# Nanobody design against the toxin RelE

A phenylalanine on a β-strand, with helices alongside, is the landmark of the site considered here. The target is the addiction module toxin RelE from an unclassified Candidatus Omnitrophota bacterium, and the binder is a nanobody. All structures, and all gains, losses and ties, are computed rather than measured.

Target sequence: MRYQLVFTSRAKKDLNRLPASLLDRFTKAFEQIARDPYCGKALKGELHNLFSYRMGDYRIIYQIEKNKVTVIVLKIGHRKDVYK

Starting nanobody: QVQLVETGGGLVQPGGSLRLSCTASGFTFDDSPMTWYRQAPGKQRELVAVILDDGDLKNYTDSVRGRFTISRDNTKNMVYLQMNSLKPEDTAVYYCNVIGSGSWGQGTQVTVSS

Computed backbone of the complex, before any changes:
């Protein structure tokens, strides 16, 4: 079962700023998330119901809409900045 | 069922151009990011280009940047790959896909040879 990926305007801006050399790695990460969105780490506290997929020093922050079989990608960024 | 049909491949000389087409069905095309991959003999399939759902973001691997252009027509459920300044190392079978799909079309052969 494949989850559809939807990108917010913020996530699209984040993706556009990433080095082109990382495109293949991020595309593979999105493929993994679409196949099994629970492969990411569930976040806690104020960020509960959000997930974080680790790709090197970068993180993909997303939400799972299980009833719509959809992942909403919210934010992409360096681990130092992405939670801000 | 996801179904993907690639066309437009052929034999070209180095420096030539080709335009590949992909017809997609079996999923909500308008909301789905699309990709092009290629596979040369004896190699693993590798990413070439990605286009987001409305076409406002496109990206490419370094080896094709500036030479290839991905585009889409959501009214026809089609994705395109314009390939210019072709090189022998671009020789491969080209496949389109939707992110997360485990299904592949037959692909279309591109051969760049002097």
């Amino acid at each position: 079962m494949r989850y559809q990926l939807v990108f917010t305007s913020r996530a699209k801006k984040d993706l556009n700023r990433l080095p082109a050399s990382l495109l293949d790695r991020f595309t593979k990460a999105f493929e993994q998330i679409a196949r099994d969105p629970y492969c990411g780490k569930a976040l806690k506290g104020e960020l509960h119901n959000l997930f974080s997929y680790r790709m090197g020093d970068y993180r993909i922050i997303y939400q799972i809409e299980k009833n719509k079989v959809t992942v909403i990608v919210l934010k992409i960024g360096h681990r130092k900045d992405v939670y801000k | 069922q996801v179904q993907l049909v690639e066309t437009g491949g052929g034999l070209v000389q180095p420096g030539g151009s080709l335009r590949l087409s992909c017809t997609a069905s079996g999923f909500t095309f308008d909301d789905s990011p699309m990709t092009w991959y290629r596979q040369a003999p004896g190699k693993q399939r590798e990413l070439v280009a990605v286009i987001l759902d409305d076409g406002d973001l496109k990206n490419y691997t370094d080896s094709v940047r500036g030479r290839f252009t991905i585009s889409r027509d959501n009214t026809k459920n089609m994705v395109y790959l314009q390939m210019n300044s072709l090189k022998p190392e671009d020789t491969a079978v080209y496949y389109c896909n939707v992110i997360g799909s485990g299904s592949w079309g037959q692909g279309t052969q591109v051969t760049v040879s002097s």

Numbering runs sequentially along each chain, not by an antibody scheme. Each step makes substitutions in the working design, the best nanobody so far.

Step 1. The L52I variant is predicted to bind the target better. The starting nanobody has no reliable placement, whereas this one settles with I52, in CDR2, against target K12, L15 and N16. The two side chains are equally large and nonpolar, so the difference presumably lies in shape. L52I is carried forward.

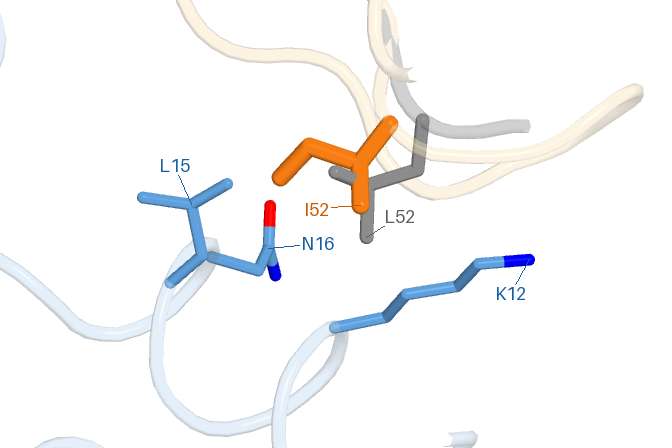
L52I beside target K12, L15 and N16, with the old binder laid onto the new pose; in close-ups the old side chain is gray, the new one orange and target residues blue. Here and below, any dashes link polar atoms that lie close in one sampled model; the text counts only contacts that most of the models share.

Step 2. The P33A/I52Q/K58T/G102V variant is predicted to lose affinity. It has no dependable pose. In the working design, CDR1's P33 lies on target F7 and L15, while binder K58 and G102 only graze the surface. Polar glutamine may suit the L15 patch less well than I52, but no substitution is isolated.

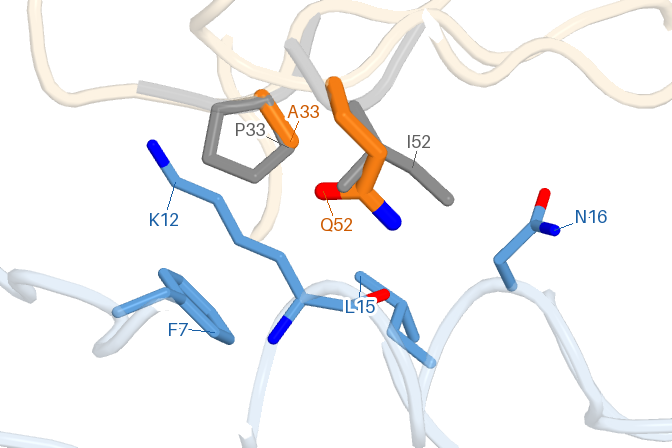
An overlay of I52Q and P33A near target F7, K12, L15 and N16.

Step 3. Variant I52P/S101R gives a predicted loss in affinity. Its placement is again uncertain. Proline shortens the side chain resting on target L15 and constrains the backbone. In CDR3, a long cation replaces a serine that brushed target R2 and E31. Either could be responsible.

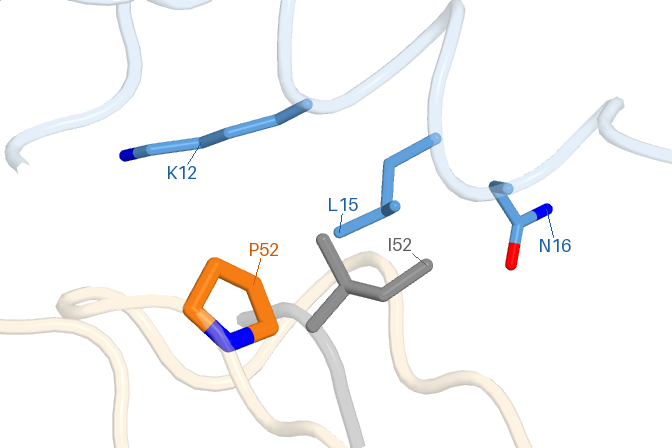
I52P near target K12, L15 and N16.

Step 4. The D31N/L57H/G102S variant is expected to bind better. CDR3's S102 hydrogen-bonds to target R2 and rests on E31, where glycine only skimmed R2. A small hydroxyl seems well suited to this charged patch. Binder N31 still just reaches target K12, and H57 keeps leucine's contact with N16 but leaves K12. All three substitutions are retained, with credit undivided.

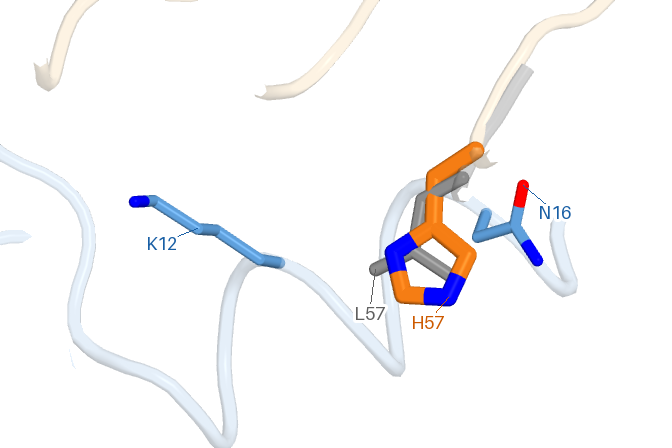
L57H beside target K12 and N16.

Step 5. The I52M/K58T variant is expected to keep about the same affinity. Binder M52 covers target K12 and L15 but gives up N16, which T58 grazes much as lysine did. Exchanging one hydrophobic side chain for another appears tolerable here. The working design is unchanged.

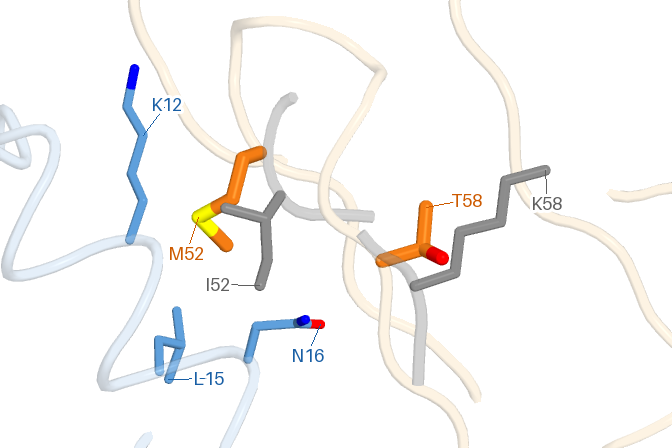
I52M and K58T near target K12, L15 and N16.

Step 6. Variant S32I/S102R shows a computed loss in affinity. Binder I32 sits more fully on target Q4, and R102 forms a salt bridge with target E31. However, the arginine forfeits serine's hydrogen bond to target R2 and approaches the like-charged R35, which may cancel the benefit of the ion pair.

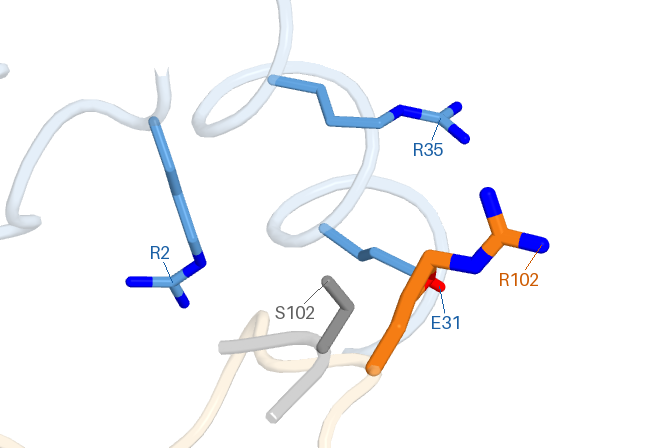
S102R among target R2, E31 and R35.

Step 7. The N31L/S32D/N59L/G100D variant is modelled to bind far worse. No convincing pose emerges. Binder N31 and S32 made only light contacts, while N59 rested on target L23. CDR3's G100 lay close to target R2, L5, F30, E31 and A34, where an aspartate could be both crowded and repelled by the glutamate.

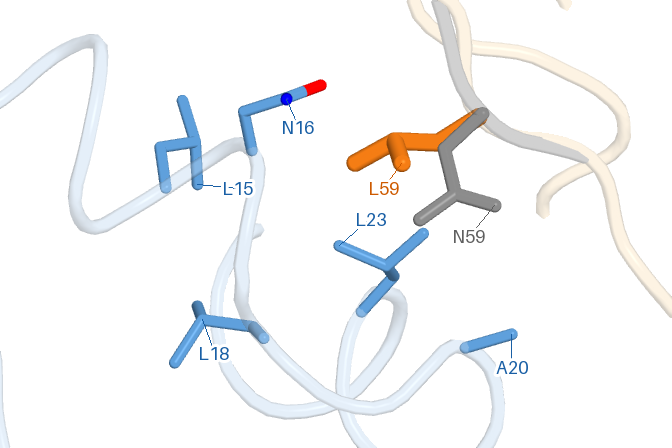
An overlay of N59L near target L15, N16, L18, A20 and L23.

Step 8. The N31S/I52G variant is predicted to lose much of its affinity. It cannot be placed reliably. Binder N31 only brushed target K12, so the likelier cause is glycine's removal of the side chain that covered K12, L15 and N16.

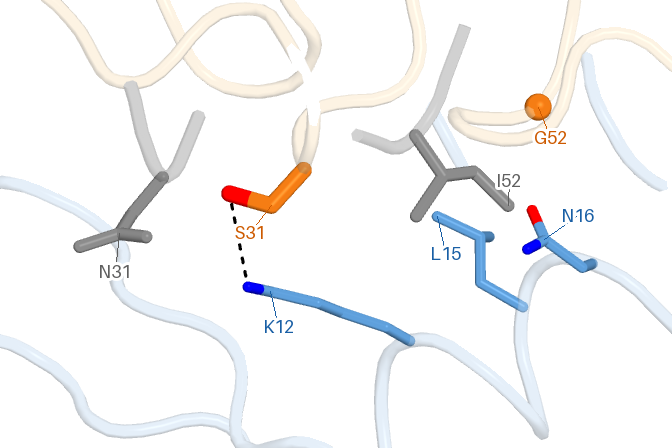
I52G and N31S with target K12, L15 and N16.

Step 9. Variant S32A shows essentially no change in predicted affinity. This CDR1 serine only grazed target Q4, and alanine makes no lasting contact, so the hydroxyl seems to contribute little. The working design keeps serine.

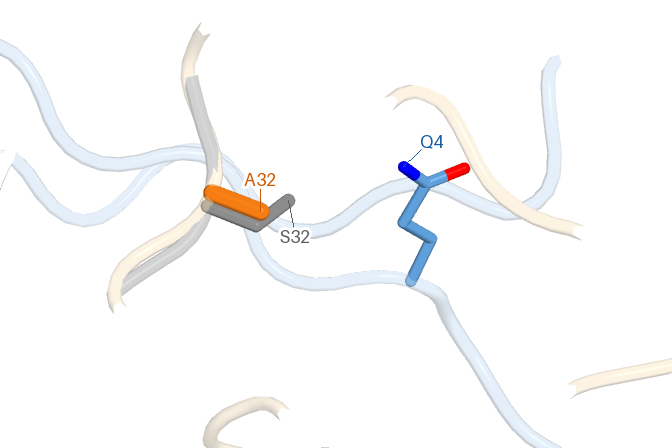
S32A near target Q4.

Step 10. The S32A/I52M/D56I/K58T variant is predicted to bind far better. Binder M52 now reaches target F7 as well as K12 and L15, and T58 makes a backbone hydrogen bond with N16. Binder H57 gains target K13, N59 bonds to the backbone of L15, and A32 merely brushes Q4.

The only untried substitution, D56I, has no steady target contact before or after, and the others were neutral in steps 5 and 9. Removing the charge may help CDR2 settle, or the substitutions may cooperate; the contacts cannot decide. All four enter the working design.

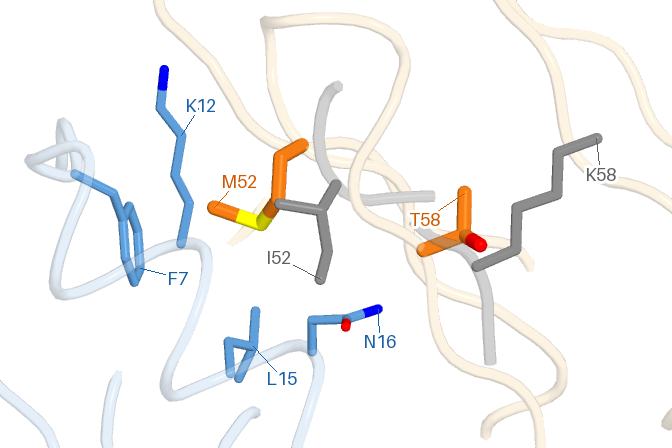
I52M and K58T against target F7, K12, L15 and N16.

Step 11. The N31L/M52Q/H57I/S102G variant suffers a large predicted drop in affinity. Binder Q52 holds only target K12, I57 holds only N16, and L31 slips off V6. Binder G102 loses the hydrogen bond to target R2 and the contact with E31. Bonds from binder T58 to target N16, and from N59 to the L15 and L18 backbone, also vanish, suggesting a broadly loosened interface.

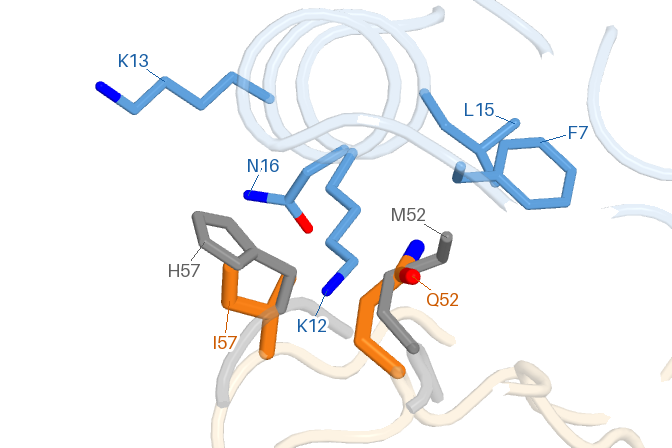
M52Q and H57I near target F7, K12, K13, L15 and N16.

Step 12. Variant N59Y/G100E gives a large computed loss in affinity. The amide of binder N59 hydrogen-bonds to the backbone of target L15, N16 and L18; tyrosine replaces this with packing on N16, A20 and L23. Binder H57 and T58 lose contacts too. Binder E100 adds a bond to the target L5 backbone and packs on L5, F30 and A34, but this apparently fails to compensate.

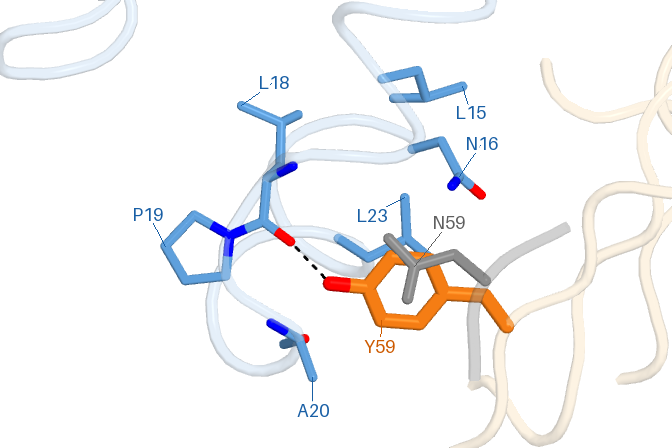
N59Y beside target L15, N16, L18, P19, A20 and L23.

Step 13. The M52I variant is expected to bind far worse. Isoleucine keeps target K12 and L15 but misses F7. Binder H57 also leaves target K12 and K13, and binder T28 loses its backbone bond with Q4. This lone substitution shows that methionine matters in the present design, plausibly through its longer, flexible reach, although step 5 suggests the advantage depends on its neighbours.

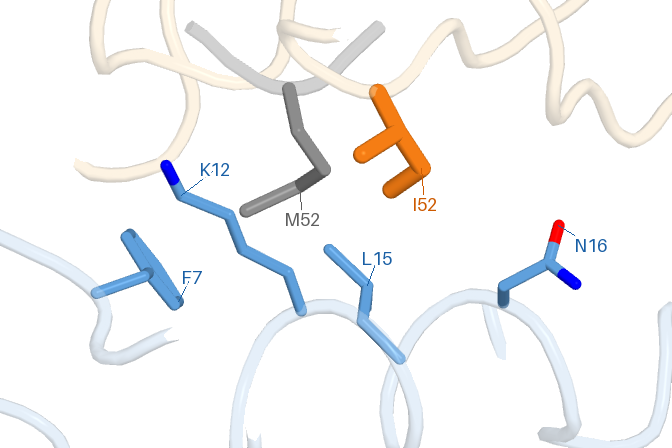
M52I near target F7, K12, L15 and N16.

Step 14. The M52L/D54Q/T58L/N59H variant is modelled to lose affinity heavily. Binder L52 trades target F7 for N16, and Q54 drifts from K12. Binder H59 stays on target L23, but the backbone hydrogen bonds of positions 58 and 59 are gone, as is the salt bridge from binder D53 to target K12. Comparable bulk does not seem to reproduce CDR2's fit.

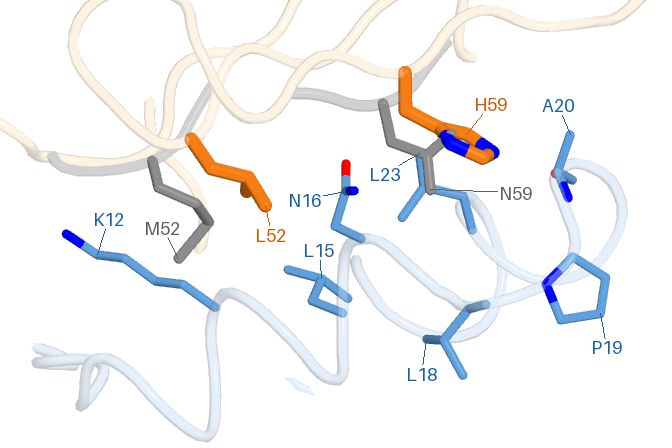
N59H and M52L with target K12, L15, N16, L18, A20 and L23.

Step 15. Variant M52E/N59T brings a large predicted loss in affinity. No trustworthy pose remains. Glutamate would put a charge against nonpolar target F7 and L15, and threonine lacks the amide that bonded to the target backbone. Both are plausible causes.

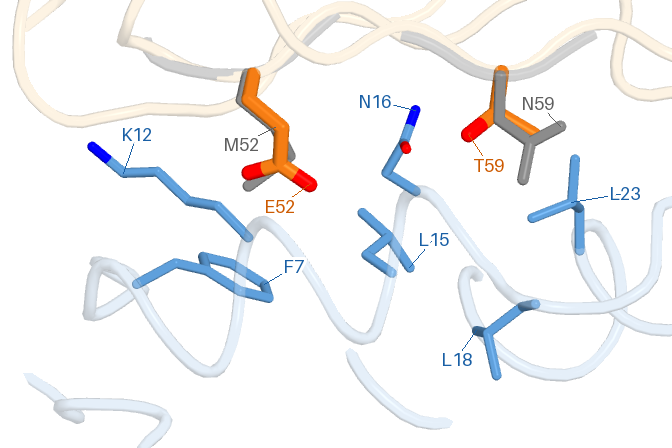
An overlay of M52E and N59T near target F7, K12, L15, N16, L18 and L23.

Step 16. The N31H/P33R/G100A variant is predicted to bind worse. Binder R33 keeps target F7, adds F30 and hydrogen-bonds to T27, while framework Y37 switches its bond from target T27 to E31. Binder H31 loosens on target V6, and A100 packs on R2 and E31 without glycine's backbone bond to R2. The larger side chains may shift the interface, though the mixed contacts give no clear explanation.

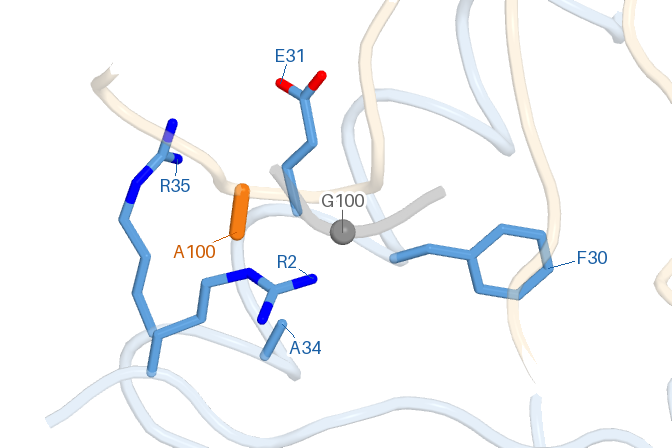
G100A among target R2, F30, E31, A34 and R35.

Step 17. The N59D/I99F variant loses affinity sharply in the prediction. Its pose is unresolved. Aspartate keeps the shape of binder N59 but cannot donate side-chain hydrogen bonds to backbone carbonyls. CDR3's I99 already sits against target F7 and F30, where another ring may not fit.

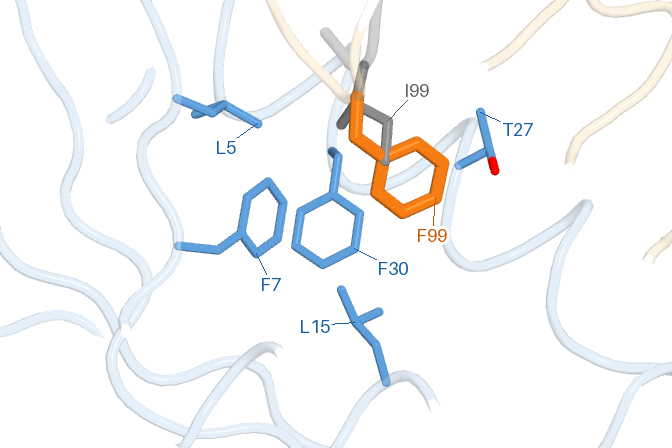
I99F near target L5, F7, L15, T27 and F30.

Step 18. Variant N31V/G100K shows a large predicted loss in affinity. Binder V31 moves from target V6 to Q4, and K100 hydrogen-bonds to Q4 while retaining the backbone bond with R2. Elsewhere, binder T28 loses target Q4, I99 loses F7 and S102 loses E31. The added bulk may displace CDR3.

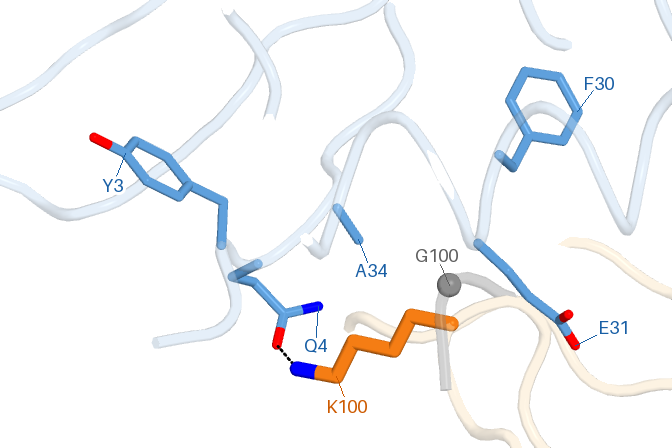
G100K near target Y3, Q4, F30, E31 and A34.

Step 19. The P33A/D53S variant is modelled to bind far better. Binder A33 still rests on target F7, and S53 replaces the salt bridge to K12 with a hydrogen bond. Binder V50 gains target L15, while binder F27 and V98 gain M1. Smaller side chains may allow closer seating, though neither substitution is tested alone. Both are kept, and P33A's presence in step 2 shows that a losing combination need not rule out its members.

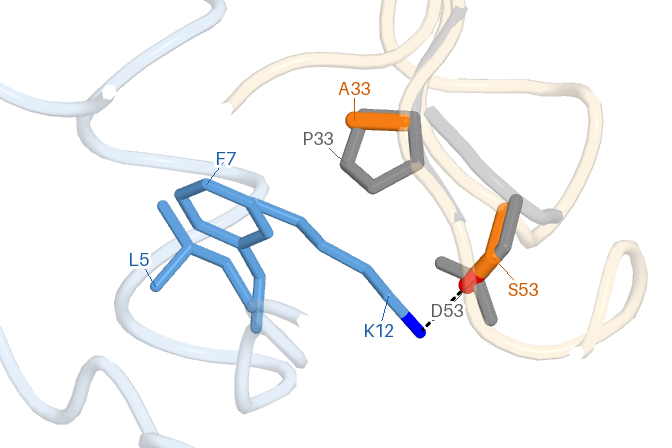
P33A and D53S beside target L5, F7 and K12.

The step 19 design is the best overall, with a confidently modelled interface and far stronger predicted binding than the start.

Final nanobody: QVQLVETGGGLVQPGGSLRLSCTASGFTFDNAAMTWYRQAPGKQRELVAVIMSDGIHTNYTDSVRGRFTISRDNTKNMVYLQMNSLKPEDTAVYYCNVIGSSSWGQGTQVTVSS

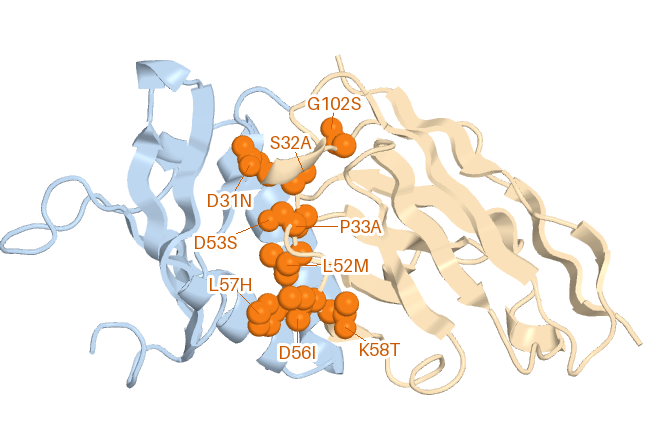
The final complex, with the target pale blue, the binder pale orange and side chains that differ from the start as orange spheres.

The predictions favor nonpolar cover over target F7, L15 and F30, supplied by binder A33, V50, M52 and I99. Position 52 has the clearest evidence: methionine is preferred once it reaches F7, and every variant with a polar or very short residue there falls back. Along the target's K12 to L18 stretch, the favored arrangement is a hydroxyl at binder 53, histidine at 57, threonine at 58 and an asparagine at 59 that bonds to the target backbone. Framework Y37 and L47 add contacts around target T27, and binder F27, V98 and S101 cover M1.

The predictions also favor a compact CDR3, with glycine at 100 and serine at 102. Replacing binder N59 or G100 is best avoided, although each loss involved other substitutions too. Arginine near target R2 and R35 also looks unpromising, even when it gains a salt bridge.